Scientist: The surface this antibody Fv covers on the YopX protein domain-containing protein is mostly loops, with nonpolar side chains lying among charged ones.

The target: MEGFDFFDLAAKESREPETRELPRRILFRGKLKSGEWASGNLNVGSKGICIIRPGKNVVGKYGRVNPETVGQATGILDKRARDIFEGDILKIHHKTPLPVGLAVVKYDKKRSAFRAFPVDRPWYACQIAYPDEIVGNIYDDPDLLKQGEDTQK

The starting Fv: VH: QVQLVQSGAEVKKPGASVKVSCKASGYTFTGYYIHWVRQAPGQGLEWIGYINPKEGAAYYNQKFKNRVTMTRDTSTSTAYMELSRLRSEDTAVYYCARYVFNFGKNLSYFDIWGQGTTLTVSS VL: DIQMTQSPSSLSASVGDRVTITCKASQSVSFEGANLLNWYQQKPGKAPKLLIYAASKLQSGVPSRFSGSGSGTDFTLTISPVQAEDFATYYCQQAGGDPETFGAGTKLELK

The predicted pose of the binder on its target:
């Protein structure tokens, strides 16, 4: 679902209020105070307060979320048919011109698209494609953003 | 302590190949990328490329991509760089360096360097 | 490629002086508000040693007389006061582009 809580799509004239499938999947998530993820429609208030509300055919939790964790679904599913969101960390499985391991999903303003940014080469970006795999996200799994292990220091 | 120890100096003729080793100790070898950087006499530093020792995947500066191969042996904690079709311009000190990055903090730098391997290419 | 221009190419100083070395990138080396620019010290016959990362952050074990500043394309390394062990060559390095590139170096010599 896109980031609006209310909309009136009622057609003019003889149409009753109708539910239509959007041309693409529009969905947002955010992290609740409990630490759990909510997904659905996004409401953004004037003070930056973010609320995730129920969406059509969206199973999940709802409520006020940390604005810093808010992200939009890309409209692409991962290897396990899960929605890939902004802030997800992917294992890149599709063929790319350069070897890519883990990458962060971000909105690339210059390209007007969601793209995958390798954790080790943030200046390089690649497409998000099946069968890429969600392995974490930047909020829950910050250790995946580092090269190397810091286990013995 | 954490260190990178490189193989000794090499003298080669034009057209030959050289393979430089870089042995890691004091840390988990597969947990950090190894980059290679060279320095021609009286010149600055030039980045050659890197290898991910966990997976063996390498990426090369386009200037060198047809002549350089980076490999590693995880059982000996050793990275290798092979440069082929040597020219006199390849005369330089070759360094391996341990790469540190943090995407969330937007940090990347070389924290530990090998001592360098001098390559001389002369006819 | 991002060109890194250091100035001056060399300078002479006495122990106790304040020294400033500049590094200019041909295009921004910032990524999402962070400056992917590092400073290294190299003494003759030795490998480079990291001094400053992310333009201004001091590496562990480096004396506080070293400091870095700048953003975008323009960066400065400052040494104050210069000590006897600081006579060396200094390199800036950018990690914001492909390939990664270094400045040509600034040699700091005893006056």
């Amino acid at each position: 679902m896109e980031g609006f809580d209310f909309f009136d799509l009622a057609a003019k004239e003889s149409r009753e209020p109708e539910t239509r499938e959007l041309p693409r999947r529009i969905l947002f998530r955010g992290k609740l105070k409990s630490g759990e993820w909510a997904s659905g429609n996004l409401n953004v208030g004037s003070k930056g307060i973010c609320i995730i509300r129920p969406g059509k055919n969206v199973v999940g939790k709802y409520g006020r979320v940390n604005p810093e964790t808010v992200g939009q679904a890309t409209g692409i599913l991962d290897k396990r048919a899960r929605d890939i969101f902004e802030g997800d960390i992917l294992k890149i499985h599709h063929k790319t011109p350069l070897p890519v391991g883990l990458a962060v999903v971000k909105y690339d303003k210059k390209r007007s698209a969601f793209r995958a940014f390798p954790v080790d080469r943030p200046w390089y970006a690649c497409q998000i494609a099946y069968p890429d795999e969600i392995v974490g996200n930047i909020y829950d799994d910050p250790d995946l953003l580092k090269q190397g292990e810091d286990t013995q220091k | 302590q954490v260190q990178l120890v490189q193989s000794g100096a090499e003298v080669k003729k034009p057209g030959a190949s050289v393979k430089v080793s870089c042995k890691a100790s004091g840390y988990t070898f597969t947990g950090y990328y190894i980059h290679w950087v060279r320095q021609a006499p009286g010149q600055g530093l030039e980045w050659i490329g890197y290898i991910n020792p966990k997976e063996g995947a390498a990426y090369y500066n386009q200037k060198f991509k047809n002549r350089v191969t980076m490999t590693r042996d995880t059982s000996t904690s050793t990275a290798y760089m092979e440069l082929s079709r040597l020219r006199s311009e390849d005369t330089a000190v070759y360094y391996c360096a341990r790469y540190v990055f943090n995407f969330g903090k937007n940090l990347s730098y070389f924290d530990i360097w090998g001592q360098g391997t001098t390559l001389t290419v002369s006819s | 490629d991002i060109q890194m221009t250091q100035s001056p190419s060399s300078l002479s100083a006495s122990v106790g002086d304040r020294v400033t070395i500049t590094c200019k990138a041909s295009q921004s080396v910032s990524f999402e508000g962070a400056n992917l620019l590092n400073w290294y010290q190299q003494k003759p016959g030795k490998a480079p040693k990291l001094l400053i990362y992310a333009a201004s952050k001091l590496q562990s074990g480096v004396p506080s007389r070293f400091s870095g500043s700048g953003s975008g394309t323009d960066f400065t390394l400052t040494i104050s006061p210069v000590q006897a062990e600081d006579f060396a060559t200094y390199y800036c390095q950018q990690a914001g582009g492909d390939p990664e590139t270094f400045g040509a170096g600034t040699k700091l010599e005893l006056k």

How do they meet?

Colleague: All structures and binding outcomes here come from computation, not measurement. Binder residues carry HC or LC for heavy or light chain, numbered sequentially along each, and unprefixed residues are the target's. HC F103 nestles among V104, K106, F117, P118, V119, P122 and L145. Around it, HC Y33 hydrogen-bonds to D120, LC E32 forms a salt bridge with K106, and LC D98 lies against W123. Each trial is compared with the parent sequence, the best design so far.

Scientist: What comes of HC Y32Q in CDR-H1 with HC F103V in CDR-H3?

Colleague: Predicted affinity falls. In the parent sequence, HC Y32 rests on G148 and HC F103 fills its largely nonpolar site. The variant cannot be placed reliably, so its contacts are unknown. Valine may be too small to stand in for the ring.

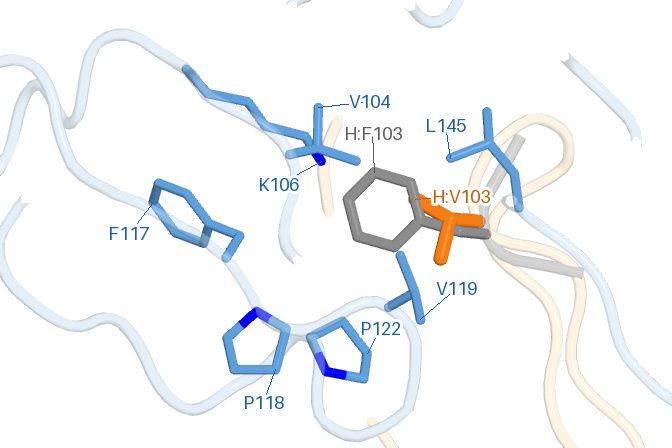
HC F103V is shown near target F117, P122 and L145, with the old side chain gray, the new one orange and target residues blue. These views use one predicted model apiece and draw its polar contacts as dashes; the description keeps to bonds found in a majority of the models.

Scientist: And HC Y32R with the same HC F103V?

Colleague: This pair is also predicted to bind worse, again without a dependable structure. The shared valine is the natural suspect, but both trials also remove the HC Y32 ring.

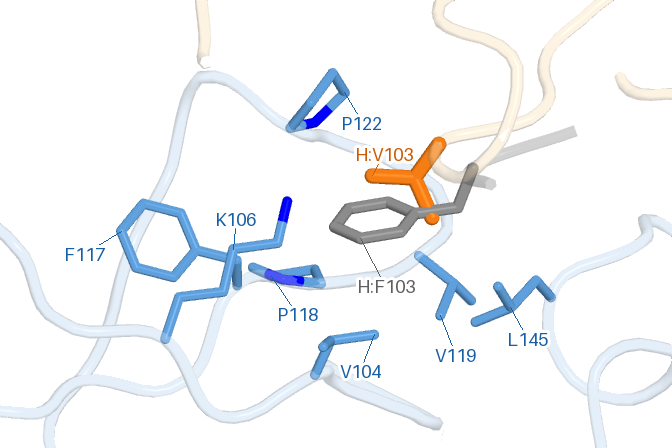
HC F103V appears among target V104, K106, F117 and L145.

Scientist: How about HC A57Y in CDR-H2 with LC G97D in CDR-L3?

Colleague: It is inferior by the score. HC A57 originally sits against P99, and LC G97 grazes W123. Larger side chains might crowd these spots, but the new arrangement is too uncertain to tell.

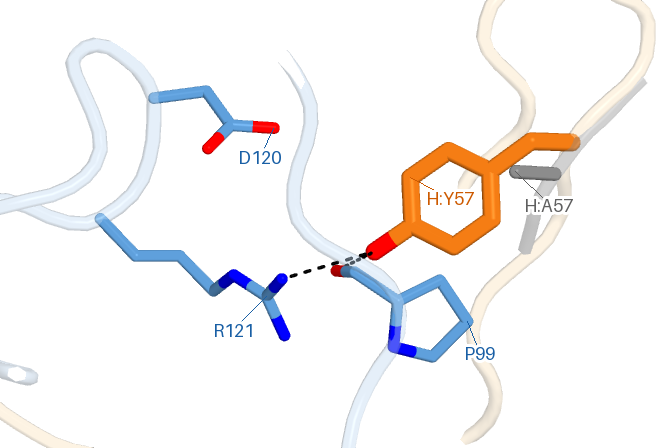
HC A57Y is drawn with target P99, D120 and R121.

Scientist: What does HC S108Y in CDR-H3 do?

Colleague: Predicted affinity rises sharply. Serine has no lasting contact, whereas tyrosine lies against D120 and P122 and hydrogen-bonds to the V119 backbone. Its ring probably fills a gap while bringing the hydroxyl within reach. The light chain also gains contacts with R121, W123 and Y124, though HC Y50 loses its hydrogen bond to R121. This becomes the parent sequence.

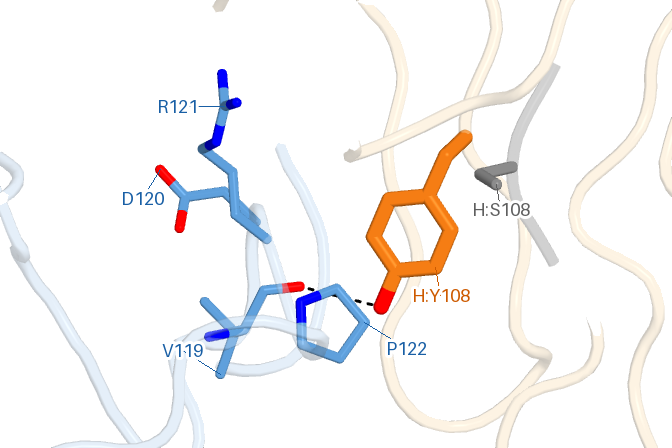
HC S108Y is shown beside target V119, D120, R121 and P122.

Scientist: What about LC E32Q in CDR-L1 with LC G97V?

Colleague: Predicted affinity holds about level, so neither is kept. LC Q32 trades the salt bridge with K106 for a hydrogen bond, which may be an adequate substitute. LC V97 brushes W123 and loses the backbone hydrogen bond to R121, while HC Y50 regains its bond to that arginine.

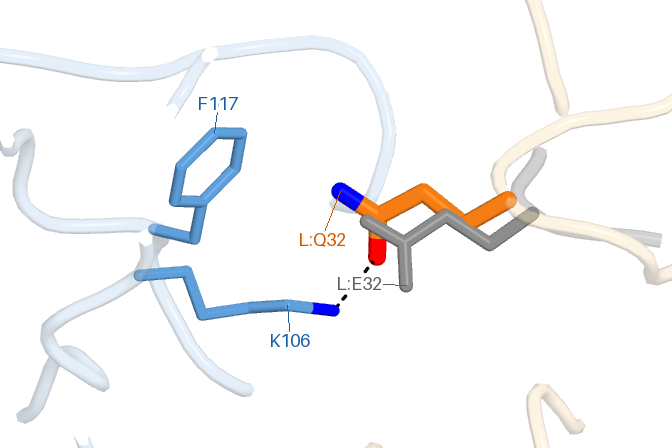
LC E32Q appears with target K106 and F117.

Scientist: And HC G104L in CDR-H3 with LC E100F in CDR-L3?

Colleague: The pair is predicted to bind better, and both enter the parent sequence. Leucine settles against L145, which glycine only skims, and phenylalanine reaches W123, where glutamate has no stable partner. The added nonpolar contact plausibly outweighs losing the HC E55 salt bridge to K91 and the hydrogen bonds from HC Y108 to V119 and LC G97 to R121. Neither replacement can be credited alone.

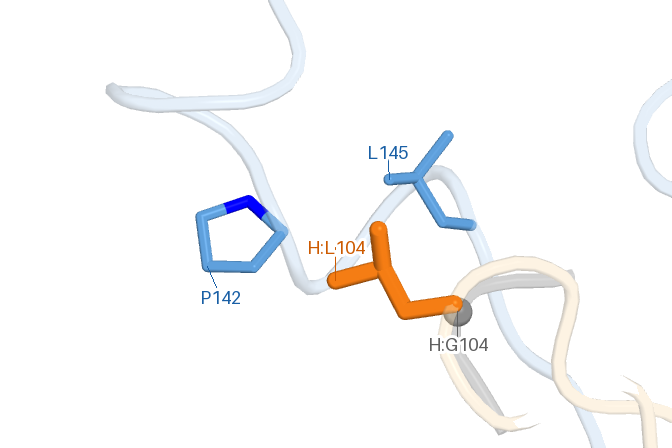
HC G104L is drawn near target P142 and L145.

Scientist: How does HC Y50F in CDR-H2 fare with HC Y108D?

Colleague: Predicted affinity falls steeply. HC F50 still touches R121 but lacks the hydroxyl to bond with it. HC D108 gives up the packing on D120 and P122 and merely grazes W123. Given the HC S108Y trial, losing that ring is probably costly, and D120 may also repel the new carboxylate.

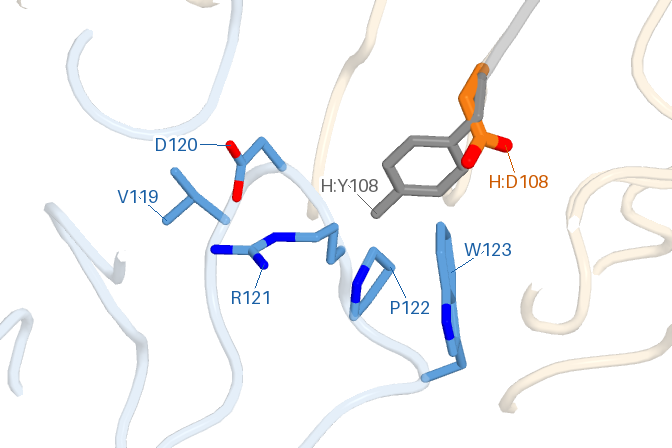
HC Y108D is shown with target V119, D120, P122 and W123.

Scientist: What follows from HC E55Y in CDR-H2 with HC N106L in CDR-H3?

Colleague: That variant is superior by the score and becomes the parent sequence. Neither old side chain holds a steady contact at this stage. Now HC Y55 lies against K91 and V100, and HC L106 covers P122, so both likely bury more hydrocarbon surface. HC Y108 also recovers its bond to V119, while HC Y59 and HC Y99 gain packing on R121 and D120 respectively.

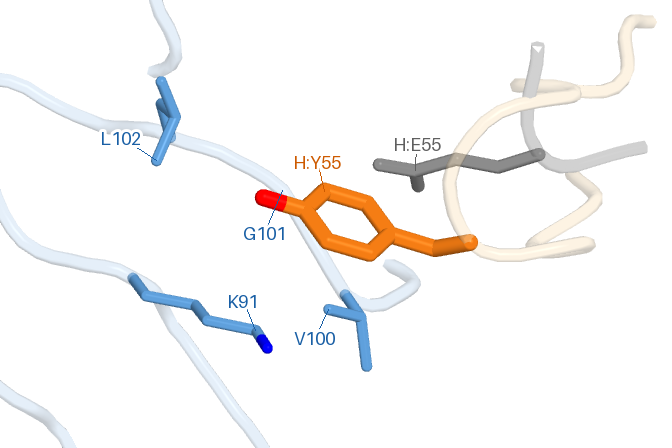
HC E55Y appears beside target K91, V100 and L102.

Scientist: What about HC Y33M in CDR-H1 with LC F31L in CDR-L1?

Colleague: It is roughly tied by the score and is not carried forward. Methionine stays against D120 without the hydrogen bond and makes a backbone bond to Q147. LC L31 keeps only a faint touch on P122, where the ring meets F117, P122 and W123. LC F100 picks up W123, but the contacts do not fully explain why the losses cost so little.

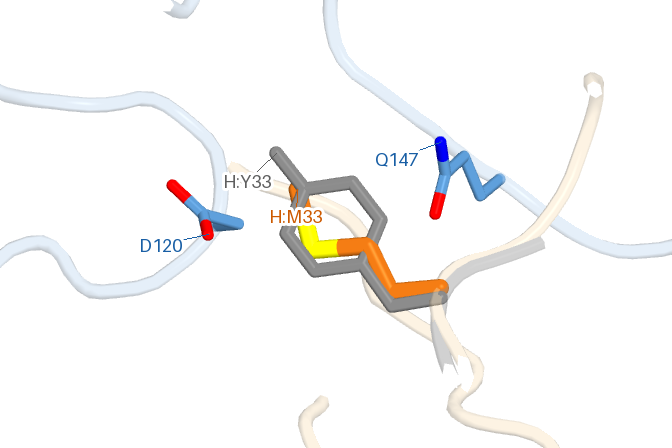
HC Y33M is drawn with target D120 and Q147.

Scientist: And HC G31A in CDR-H1 with HC Y99E in CDR-H3?

Colleague: Together they are predicted to bind worse. Alanine loses glycine's backbone hydrogen bond to Q147. Glutamate forms a salt bridge with R121 but surrenders tyrosine's packing on D120 and its bond to that backbone. Packing on K91, R121 and L145 thins elsewhere too, and the new charge pair apparently cannot compensate.

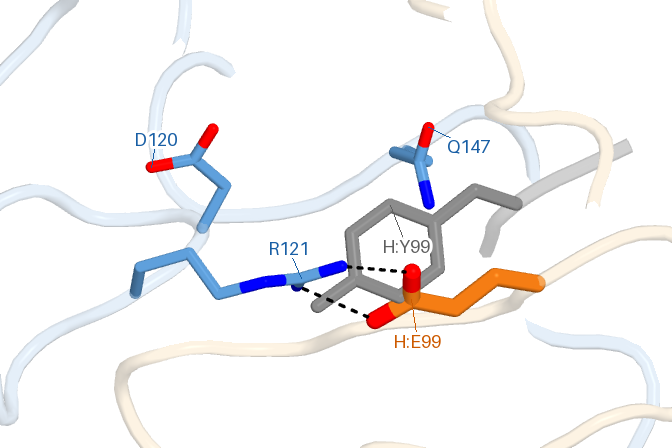
HC Y99E is shown near target D120, R121 and Q147.

Scientist: What happens with LC G97R and LC D98F, both in CDR-L3?

Colleague: Predicted affinity falls. Arginine, like glycine, hardly reaches W123. Phenylalanine lies against R121 and W123 but forfeits aspartate's salt bridge to R121 and its contact with Y124. Removing an acid while adding a base may suit the neighborhood of R121 poorly.

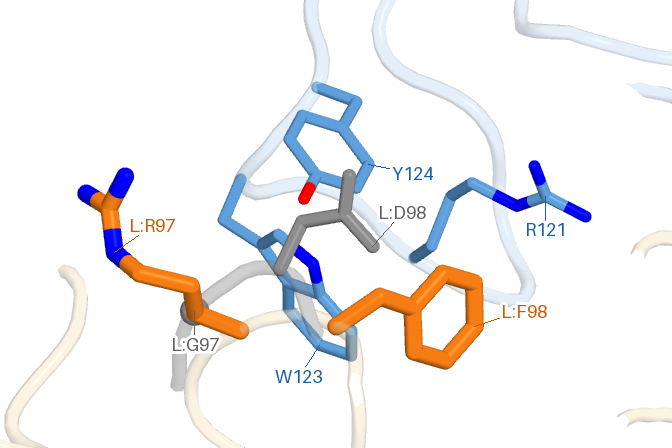
LC D98F and LC G97R appear with target R121, W123 and Y124.

Scientist: How about HC K105T in CDR-H3 with LC A95M in CDR-L3?

Colleague: They are predicted to bind about equally well, and the parent sequence stays. Threonine loses only lysine's glancing touch on D150. LC M95 keeps alanine's hydrogen bond to W123, presumably because it runs through the backbone.

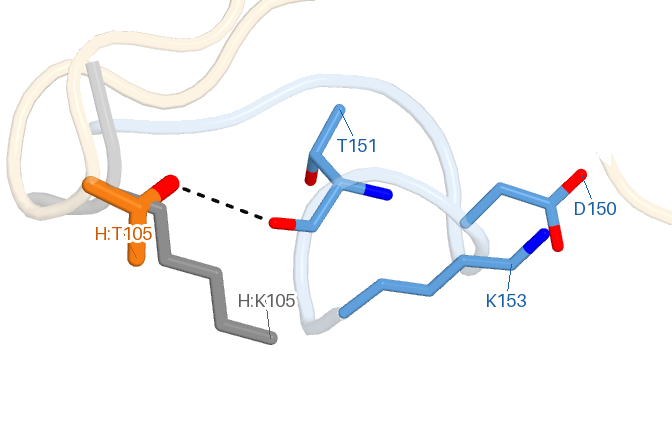
HC K105T is drawn beside target D150, T151 and K153.

Scientist: And HC Y55S alone?

Colleague: It is inferior by the score. Serine loses the packing on K91 and V100, and neighboring HC A57 and HC Y59 shed contacts too. This isolates a contribution from the tyrosine, which may help seat the whole of CDR-H2.

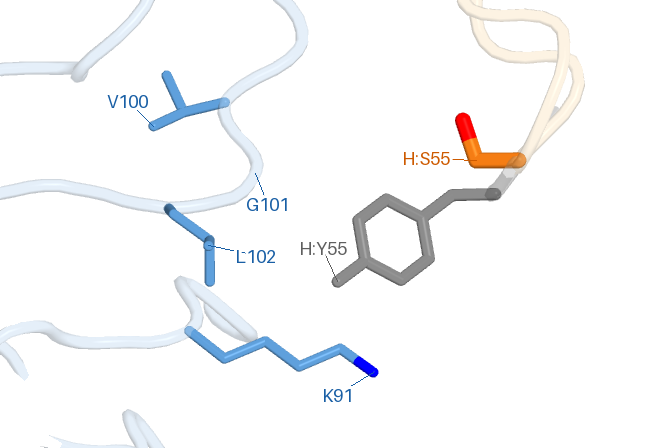
HC Y55S is shown with target K91, V100 and L102.

Scientist: What does HC A57G do?

Colleague: Predicted affinity is essentially unchanged, so alanine stays. Its methyl group meets P99 and V100, while glycine just skims P99. That small contact seems dispensable.

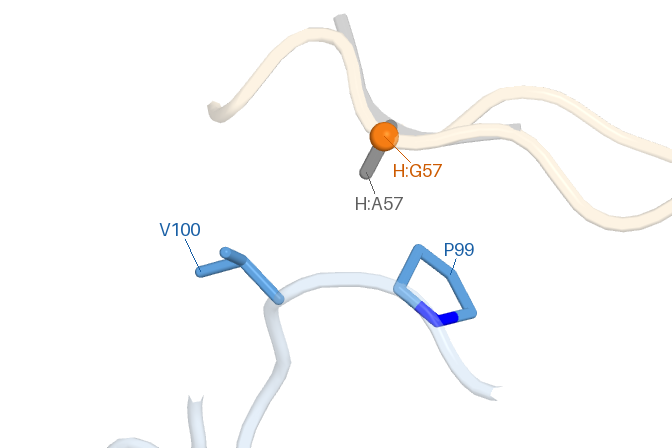
HC A57G appears near target P99 and V100.

Scientist: And HC F101S in CDR-H3?

Colleague: It comes out about even by the score and is not adopted. The ring's packing on V119, D120 and L145 through Q147 disappears. Serine keeps the bond between its backbone and that of Q147 and adds another hydrogen bond to that residue, which may offset the loss.

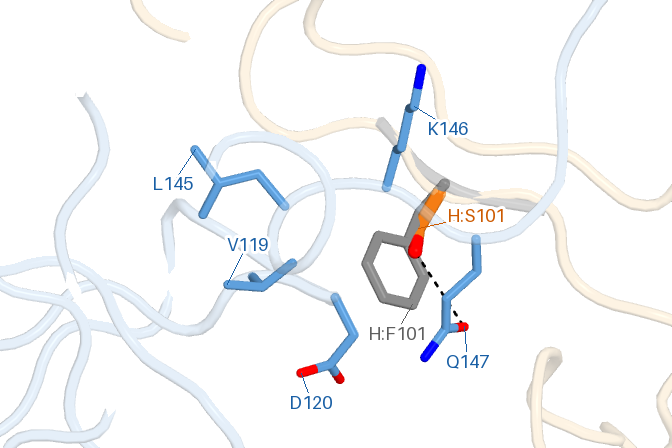
HC F101S is drawn among target V119, D120, L145, K146 and Q147.

Scientist: What about HC A57Y with HC F101Y?

Colleague: That combination is predicted to bind worse. HC Y101 preserves phenylalanine's contacts. HC Y57 touches V100 but leaves P99, and HC Y55 loses both K91 and V100. Crowding in CDR-H2 is the likelier cause, consistent with glycine being tolerated there, although HC A57Y never appears alone.

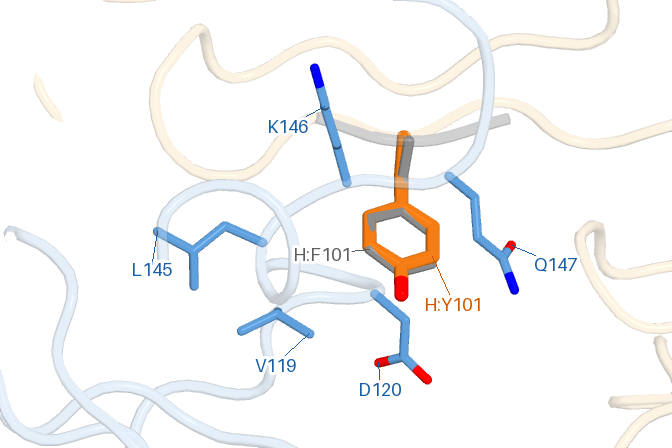
HC F101Y is shown among target V119, D120, L145, K146 and Q147.

Scientist: And HC N102Y in CDR-H3 with LC G96K in CDR-L3?

Colleague: Predicted affinity falls. Tyrosine meets K146 and T151 just as asparagine does. Lysine turns a slight touch on W123 into packing and a backbone hydrogen bond, but LC A95 loses its own bond there, HC L106 leaves P122, and HC Y99 stops packing on D120. The added bulk may displace useful neighbors.

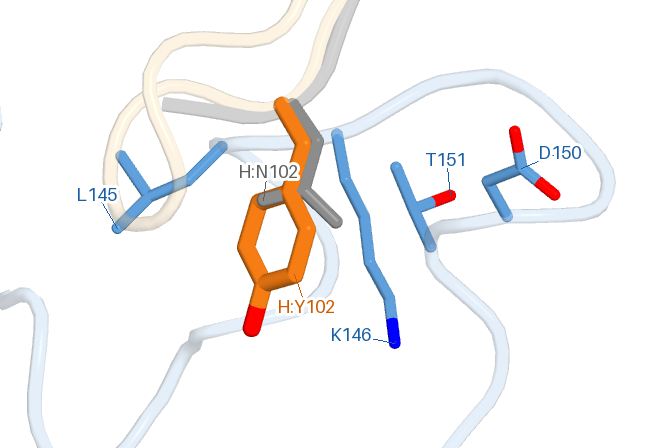
HC N102Y appears with target L145, K146, D150 and T151.

Scientist: Which design ranks highest overall?

Colleague: The one carrying HC E55Y, HC G104L, HC N106L, HC S108Y and LC E100F. It is predicted to bind far better than the start, with a confidently modelled interface.

Its sequence: VH: QVQLVQSGAEVKKPGASVKVSCKASGYTFTGYYIHWVRQAPGQGLEWIGYINPKYGAAYYNQKFKNRVTMTRDTSTSTAYMELSRLRSEDTAVYYCARYVFNFLKLLYYFDIWGQGTTLTVSS VL: DIQMTQSPSSLSASVGDRVTITCKASQSVSFEGANLLNWYQQKPGKAPKLLIYAASKLQSGVPSRFSGSGSGTDFTLTISPVQAEDFATYYCQQAGGDPFTFGAGTKLELK

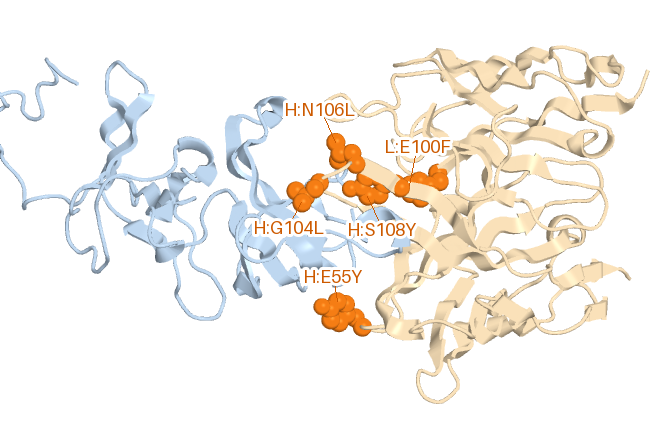
The whole final complex shows the target in pale blue and the binder in pale orange, with side chains that differ from the start as orange spheres.

Scientist: So what does this target want from a binder?

Colleague: The predictions favor a CDR-H3 that covers F117 through P122 and L145 with aromatic and nonpolar side chains while bonding to the backbone of L145 and Q147. The clearest cases are HC Y108 against D120 and P122 and, in CDR-H2, HC Y55 against K91 and V100. Paired trials suggest keeping the rings of HC F103, HC Y99 and LC F100, the leucines HC L104 and HC L106, and the acidic LC D98 facing R121.

They disfavor shrinking HC Y55 or HC Y108 and, less certainly, shrinking HC F103, putting acids in place of HC Y99 or HC Y108, or adding a ring at HC A57. Broad contact alone does not make a side chain essential, since HC F101 gives way to serine with little predicted change while its backbone bond survives.